Q: The target is an AbrB family transcriptional regulator from Eubacteriales.

Target sequence: MELHGGETIIFNLGDKKVKWRLSKIDTKLVKIFDENGAYKQMPYDNFMELLEKGHAEVLKNDGEDYID

Starting nanobody, numbered sequentially: EVQLVESGGGLVQPGGSLTLSCAASGFTFSIRNMAWYRQAPGKKRELVAGIASDGDTYYMDSVKGRFTISRDNAKNSVYLQMNSLRAEDTAVYYCATSNDPNEMVWLLNFGIDLWGQGTLVTVSS

In silico complex, binder last:
């Protein structure tokens, strides 16, 4: 999976679901904006674990089809 | 001085109960989201339960129905009532808080800015 910034990330835990917007990502750190536009960051490994467990999923970024 | 001090850990048999307490000082407790995390030997620290400043609670599925988180803003304290304890509940339990108002920060296990020293809970026959 290649992430470039601008993607919408869905985080879900139980019945809570939010959309955050990816700003930048590298192998150490994920930089992201929460649902209110506030800046957050999390360790890359934490983010990858959330994806692996299904607690996060990636929507296509604006202006780019995921399938294309 | 800003600190969280956990207490109430100990040795208990399977099926037993314990109440953990966390006393907070040095910050405005009533506006902070509070959480209990735990770390078993060889494992990553994981969320157990959280309580938002408005009283909303969250529990991981593994403890739901057995553990209850509560807070007492007058005593600057958060509690974890643990019932029906199992061997897999053995861990060091940490009280934690975040300045971030977004509850997903502590649910996603990032952005915690203060941890206590931990209190050991051992569930063994």
């Amino acid at each position: 999976m290649e992430l470039h910034g601008g993607e919408t990330i869905i985080f879900n835990l139980g019945d809570k679901k939010v959309k955050w917007r990816l700003s930048k990502i590298d192998t150490k750190l994920v930089k992201i904006f929460d649902e209110n536009g506030a800046y957050k960051q999390m360790p890359y490994d934490n983010f990858m674990e959330l994806l692996e467990k299904g607690h996060a999923e990636v929507l296509k970024n604006d202006g780019e089809d995921y399938i294309d | 001085e800003v600190q969280l001090v956990e207490s109430g850990g100990g040795l208990v048999q399977p099926g037993g109960s314990l109440t953990l307490s966390c006393a907070a000082s040095g910050f405005t407790f009533s506006i902070r989201n509070m959480a209990w995390y735990r770390q078993a030997p060889g494992k990553k620290r994981e969320l157990v339960a959280g309580i938002a400043s408005d009283g909303d609670t969250y529990y991981m599925d593994s403890v739901k129905g057995r553990f209850t988180i509560s807070r007492d803003n007058a005593k600057n304290s958060v509690y974890l009532q643990m019932n029906s304890l199992r061997a897999e509940d053995t861990a060091v339990y940490y009280c934690a808080t975040s300045n971030d108002p977004n509850e997903m920060v502590w649910l996603l296990n990032f952005g915690i800015d203060l941890w206590g020293q931990g209190t050991l809970v051992t569930v063994s026959s």

A: All structures and outcomes here are model predictions, not experimental measurements.

Q: What does M104G, in the binder's CDR3, do in round 1?

A: It comes out behind the starting design, our initial reference, in the prediction. Met104 rests against the target's Phe11, Lys16, Val18 and Trp20. Glycine has no side chain to cover this largely hydrophobic patch, which may be why the variant has no reliable pose.

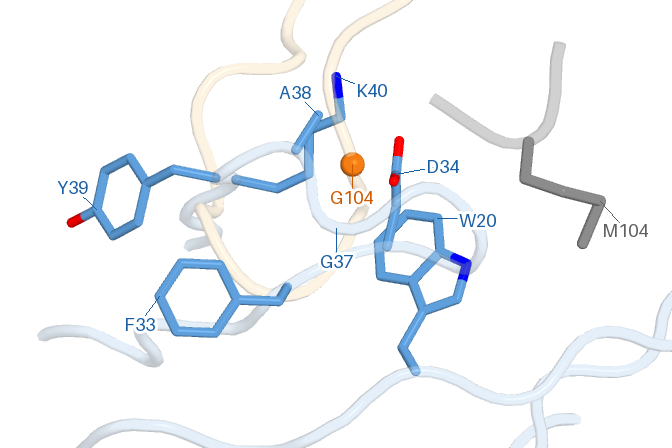
M104G overlaid on the earlier pose near target Trp20, Asp34 and Lys40, with the old side chain gray, the new residue orange and the target blue. Throughout, dashed lines are the polar contacts of just the one model drawn; the text goes by what most predictions agree on, which may be fewer bonds.

Q: What about N102H, in the same loop?

A: This also falls behind. Asn102 hydrogen-bonds to the target's Asp34 and Glu35. Histidine's contacts are uncertain, but its larger ring may not reproduce that geometry.

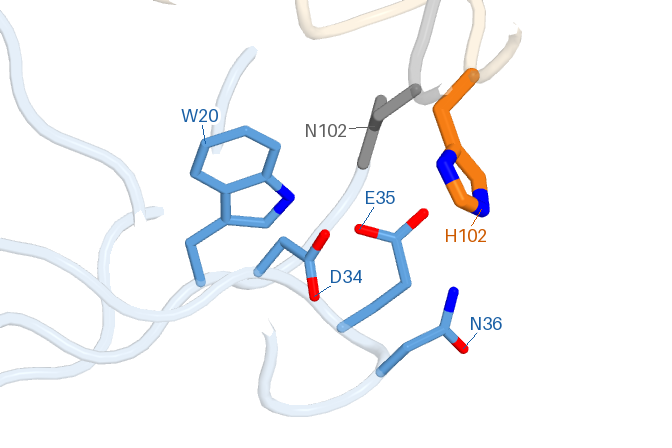
N102H beside target Asp34, Glu35 and Asn36.

Q: How does L108D in CDR3 fare?

A: The prediction puts it far behind. Leu108 nestles against the target's Phe11, Trp20 and Leu50, with a backbone hydrogen bond to Asn46. The variant cannot be placed confidently, probably because burying a charge among those hydrophobic side chains is costly.

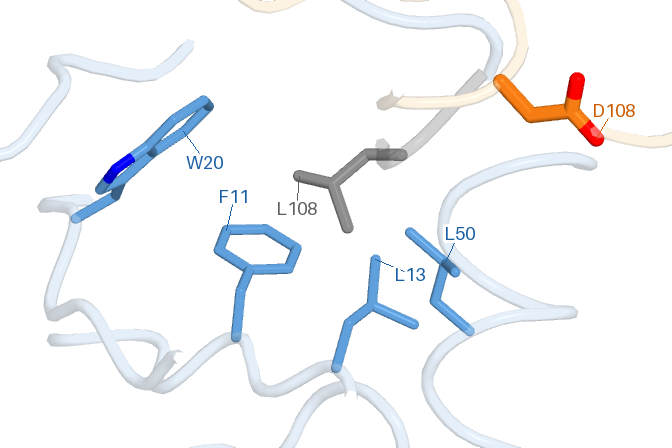
L108D overlaid on the earlier pose, with target Phe11, Leu13, Trp20 and Leu50.

Q: And D100E, also in CDR3?

A: It comes out behind. Asp100 lies against the target's Lys40 and forms a salt bridge with it. Glutamate keeps the charge but yields no dependable pose, suggesting that length matters too.

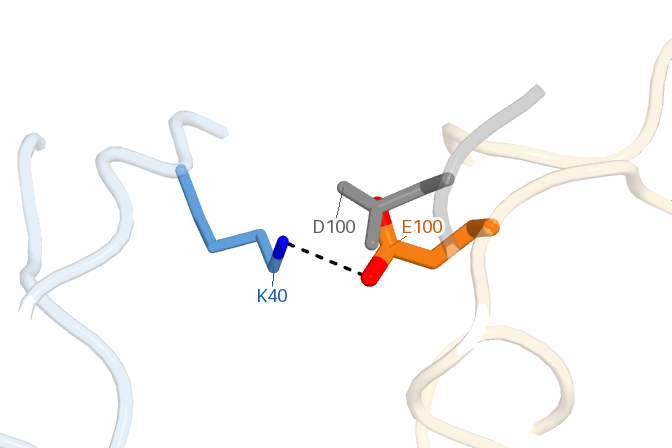
D100E beside target Lys40.

Q: What happens with E103F in CDR3?

A: It comes out about level, so the reference stays. Glu103's salt bridge to the target's Lys16 gives way to phenylalanine packing on that lysine. Binder Tyr58 and Phe110 also gain packing on target Leu13 and Lys40, respectively, perhaps offsetting the loss.

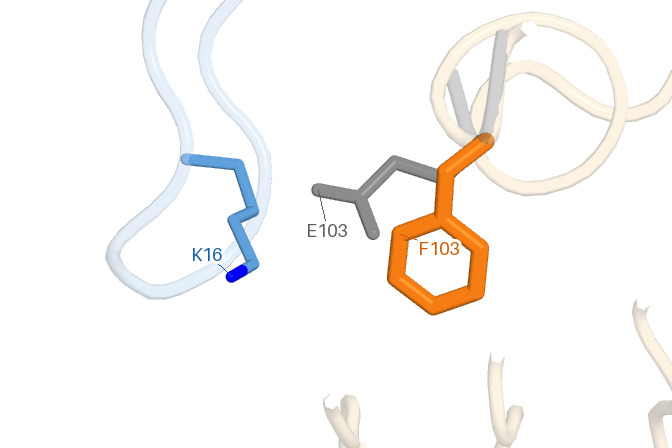
E103F beside target Lys16.

Q: Suppose E103F is paired with another CDR3 mutation, F110Y?

A: The pair lands far behind, with no trustworthy pose. In the reference, Glu103 pairs with target Lys16, and Phe110 sits against target Trp20, Gln41 and Met42. Since E103F alone is level, the tyrosine is implicated, at least in this combination. Its hydroxyl may lack room or a hydrogen-bonding partner.

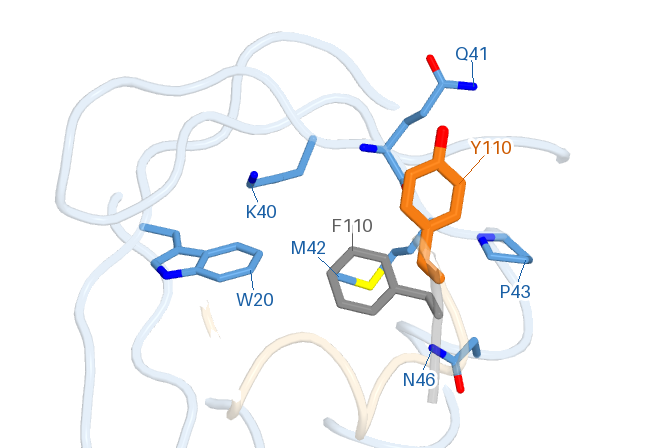
F110Y overlaid on the earlier pose, with target Trp20, Gln41 and Met42.

Q: Round 7 combines Y58N in CDR2 with N109G in CDR3. How does it compare?

A: It comes out ahead in the prediction, and both mutations enter the new reference. Tyr58 only grazes target Leu13 and Gly14, while Asn58 grazes Lys16. Asn109 brushes target Asn46, while Gly109 has no lasting contact. Elsewhere, binder Met104 gains packing on target Asn12, and binder Lys44 loses its salt bridge to target Glu49. These shifts do not clearly explain the gain, and neither mutation can be credited alone.

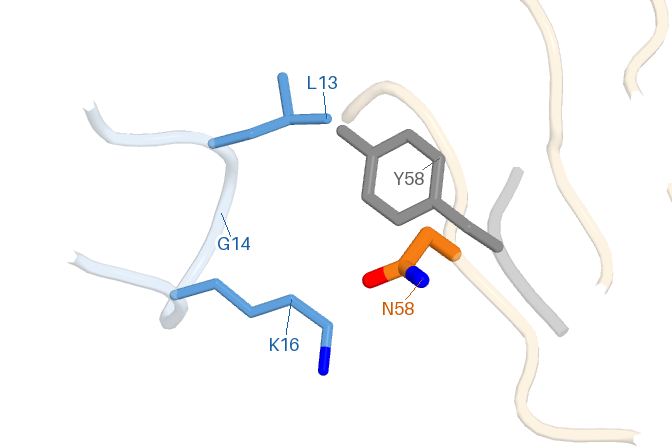
Y58N near target Leu13, Gly14 and Lys16.

Q: From there, what do V105Y and L107Q in CDR3 do?

A: They leave the design far behind. In the reference, Val105 contacts target Trp20 and Lys40, and Leu107 contacts target Leu13. The new placement is uncertain: tyrosine may crowd a small site, glutamine may be too polar, or both.

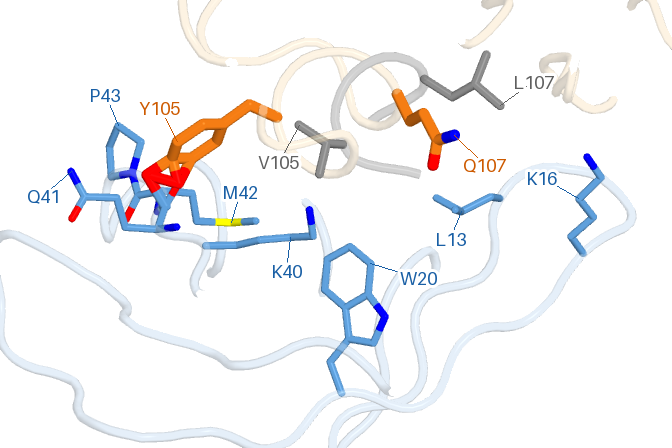
V105Y and L107Q with target Leu13, Lys16, Trp20 and Lys40.

Q: How about N58R with L108E?

A: This variant comes out far behind and lacks a clear pose. Asn58 merely skims target Lys16, whereas Leu108 is packed against target Phe11, Leu13 and Leu50. A carboxylate on that patch is a plausible cause, as with L108D, though arginine near the lysine could contribute.

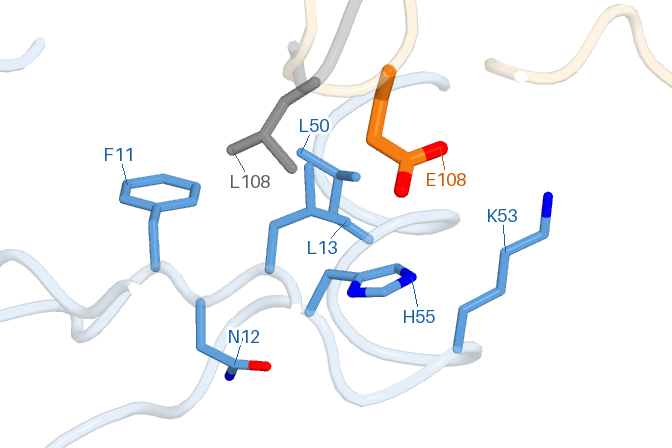
L108E overlaid on the earlier pose, with target Phe11, Leu13 and Leu50.

Q: What is the outcome for D100R?

A: It trails far behind in the prediction. Arginine's position is unresolved, but it replaces the acid that pairs with target Lys40 and probably brings repulsion. Together with D100E, this suggests a need for a short, negative side chain.

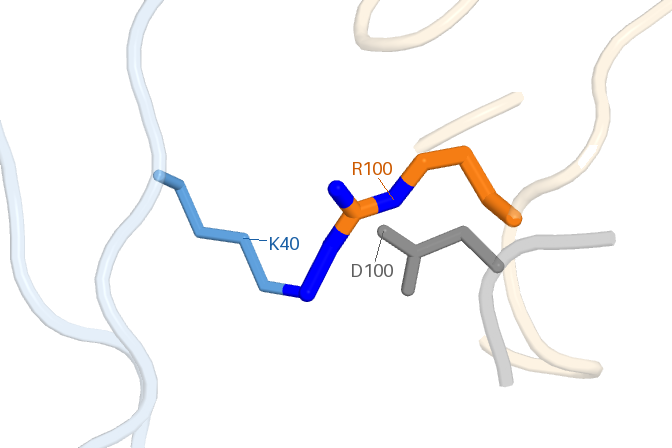
D100R beside target Lys40.

Q: And E103F on the current reference?

A: Here it comes out behind. Phenylalanine keeps Glu103's packing on target Lys16 but loses the salt bridge. Binder Asn58 gains a hydrogen bond to the backbone of target Leu13, and binder Met104 and Leu108 gain packing on target Trp20, apparently without compensating. The mutation is level in round 5, so its cost seems to depend on the surrounding sequence.

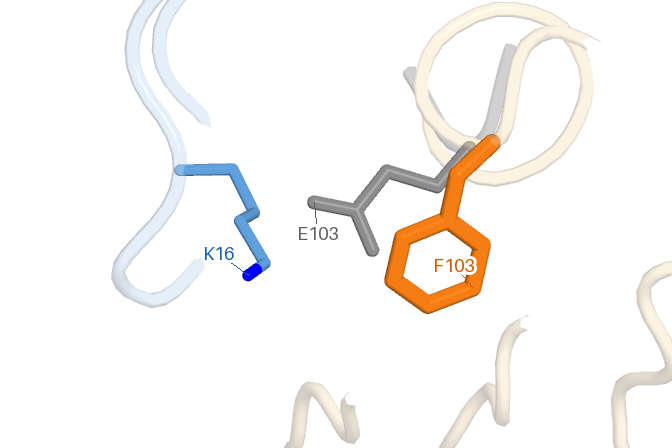
E103F with target Lys16.

Q: What does W106P in CDR3 do?

A: The design drops far behind, with no reliable placement. Trp106 has no stable contact with the target, so lost contacts do not explain this. Proline restricts the backbone and removes an amide hydrogen, which may distort the loop carrying the neighboring contact residues.

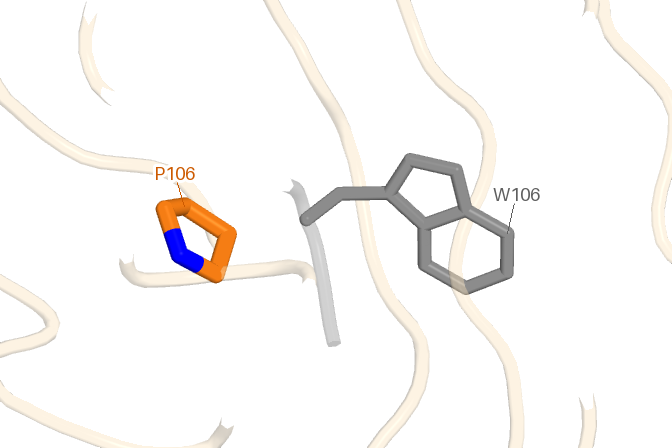
W106P, with no target residue close enough to draw.

Q: How do E103F and M104Y fare together?

A: They come out behind. The reference has Glu103 salt-bridged to target Lys16 and Met104 against target Phe11, Asn12, Lys16 and Val18. The new contacts are uncertain. A rigid tyrosine may fit less well than flexible methionine, but E103F already loses ground alone, so the effect of M104Y is unclear.

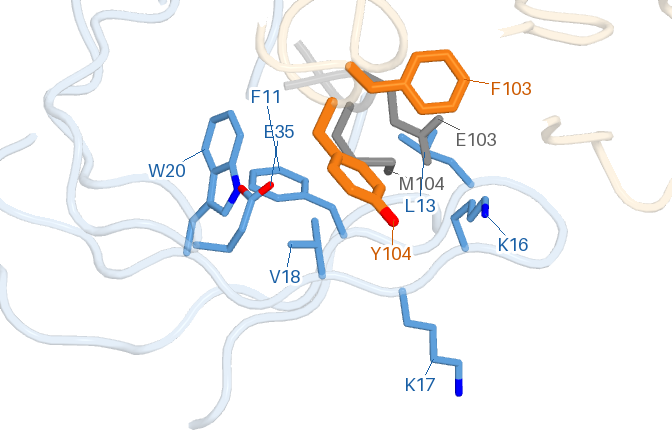
M104Y and E103F with target Phe11, Lys16, Val18 and Trp20.

Q: What about N58W with F110N?

A: The prediction places this pair behind, without a convincing pose. Asn58 only brushes target Lys16, while Phe110 leans on target Trp20 and Met42. Asparagine probably gives up that aromatic packing, though the bulk of tryptophan could also matter.

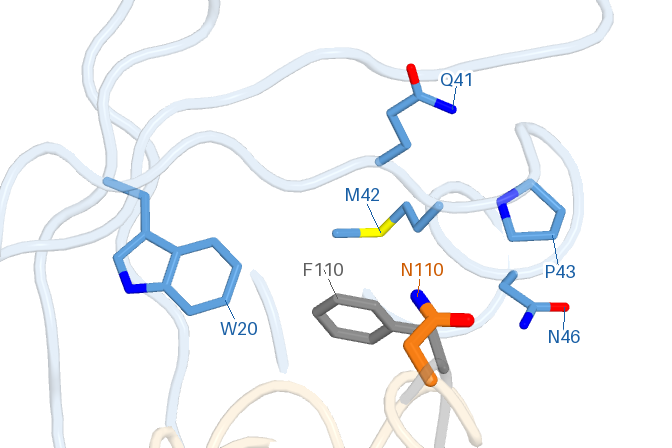
F110N overlaid on the earlier pose, with target Trp20, Gln41 and Met42.

Q: Where does D56Y, in CDR2, come out?

A: Far behind. Asp56 makes no persistent target contact in the reference, and tyrosine's placement is uncertain, so contacts offer no explanation. The negative charge might complement the target's nearby Lys16.

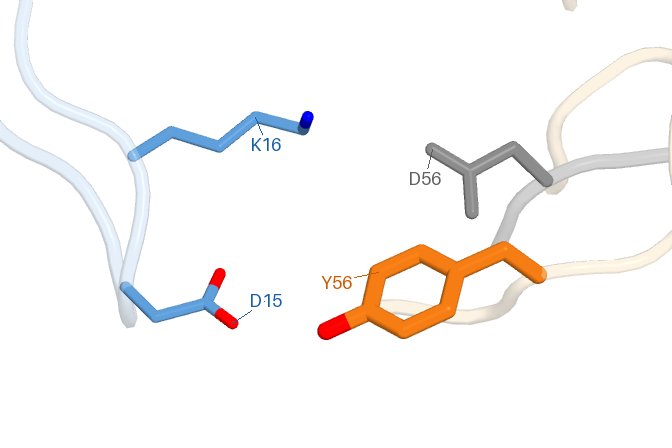
D56Y near target Asp15 and Lys16.

Q: What happens with W106L?

A: It comes out far ahead in the prediction and is carried into the reference. Neither tryptophan nor leucine holds a steady target contact here, but the interface shifts elsewhere. The binder's framework Leu47 gains packing on target Leu13, and its Asn58 hydrogen-bonds to the backbone of target Leu13 and Asp15. Binder Met104 loses target Phe11 and Asn12, and binder Val105 loses target Trp20. A smaller side chain may let CDR3 settle differently without the backbone constraint of proline.

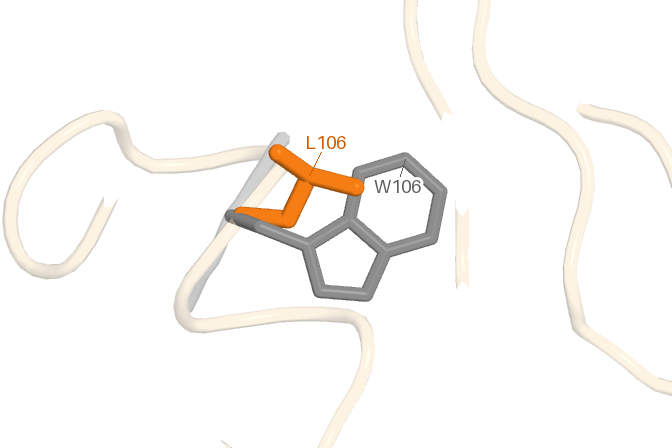
W106L, with no target residue close enough to draw.

Q: And L107F with F110N?

A: These fall far behind, leaving the reference unchanged. There, Leu107 lies against target Lys16, and Phe110 against target Trp20, Lys40, Gln41 and Met42. No dependable pose emerges for the variant. Losing the ring at 110 is a likely cost, but the added bulk at 107 cannot be separated from it.

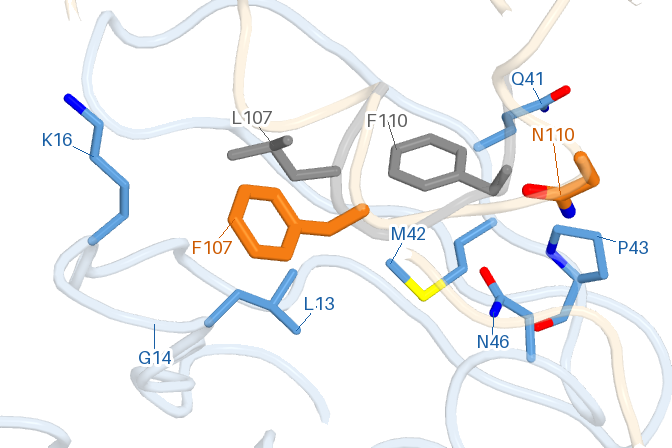
F110N and L107F overlaid on the earlier pose, with target Leu13, Lys16, Gln41 and Met42.

Q: Which design is best overall?

A: The one carrying Y58N, W106L and N109G. It comes out far ahead of the start, with a confidently predicted interface.

Its sequence: EVQLVESGGGLVQPGGSLTLSCAASGFTFSIRNMAWYRQAPGKKRELVAGIASDGDTNYMDSVKGRFTISRDNAKNSVYLQMNSLRAEDTAVYYCATSNDPNEMVLLLGFGIDLWGQGTLVTVSS

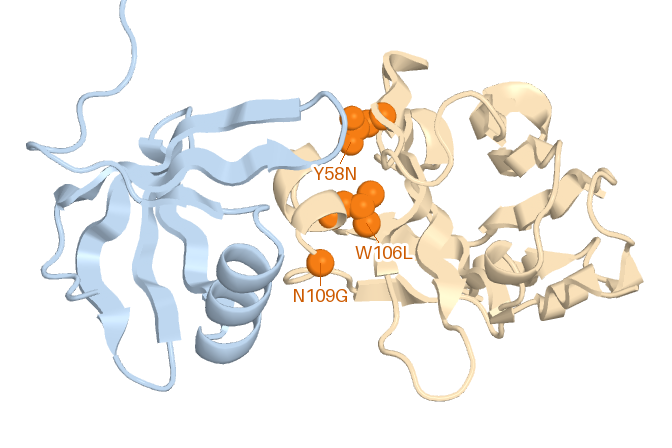
The final complex, with the target pale blue, the binder pale orange and side chains that differ from the start as orange spheres.

Q: What does this target want from a binder?

A: The predictions favor a hydrophobic center in CDR3. Binder Leu108 covers target Phe11, Leu13, Trp20 and Leu50, while binder Phe110 sets its ring against target Trp20, Lys40, Gln41 and Met42. The binder's Met104, Val105 and Leu107 add nonpolar packing around target Lys16, Val18 and Lys40.

Around that center, they favor matched polar groups: a short acid at binder position 100 for target Lys40, asparagine at 102 for target Asp34 and Glu35, and acids at 56 and 103, both salt-bridged to target Lys16 in the final design. Binder Asn58 bonds to the target's backbone, framework Leu47 and Met60 meet target Leu13, and framework Lys64 pairs with target Asp15. Leucine is preferred at binder position 106, apparently for an indirect effect.

In the binder, the predictions disfavor acids at 108, glycine at 104, proline at 106, histidine at 102, tyrosine at 56, and a longer or positive side chain at 100. Replacing Val105, Leu107 or Phe110 also looks risky, though that evidence comes only from paired mutations.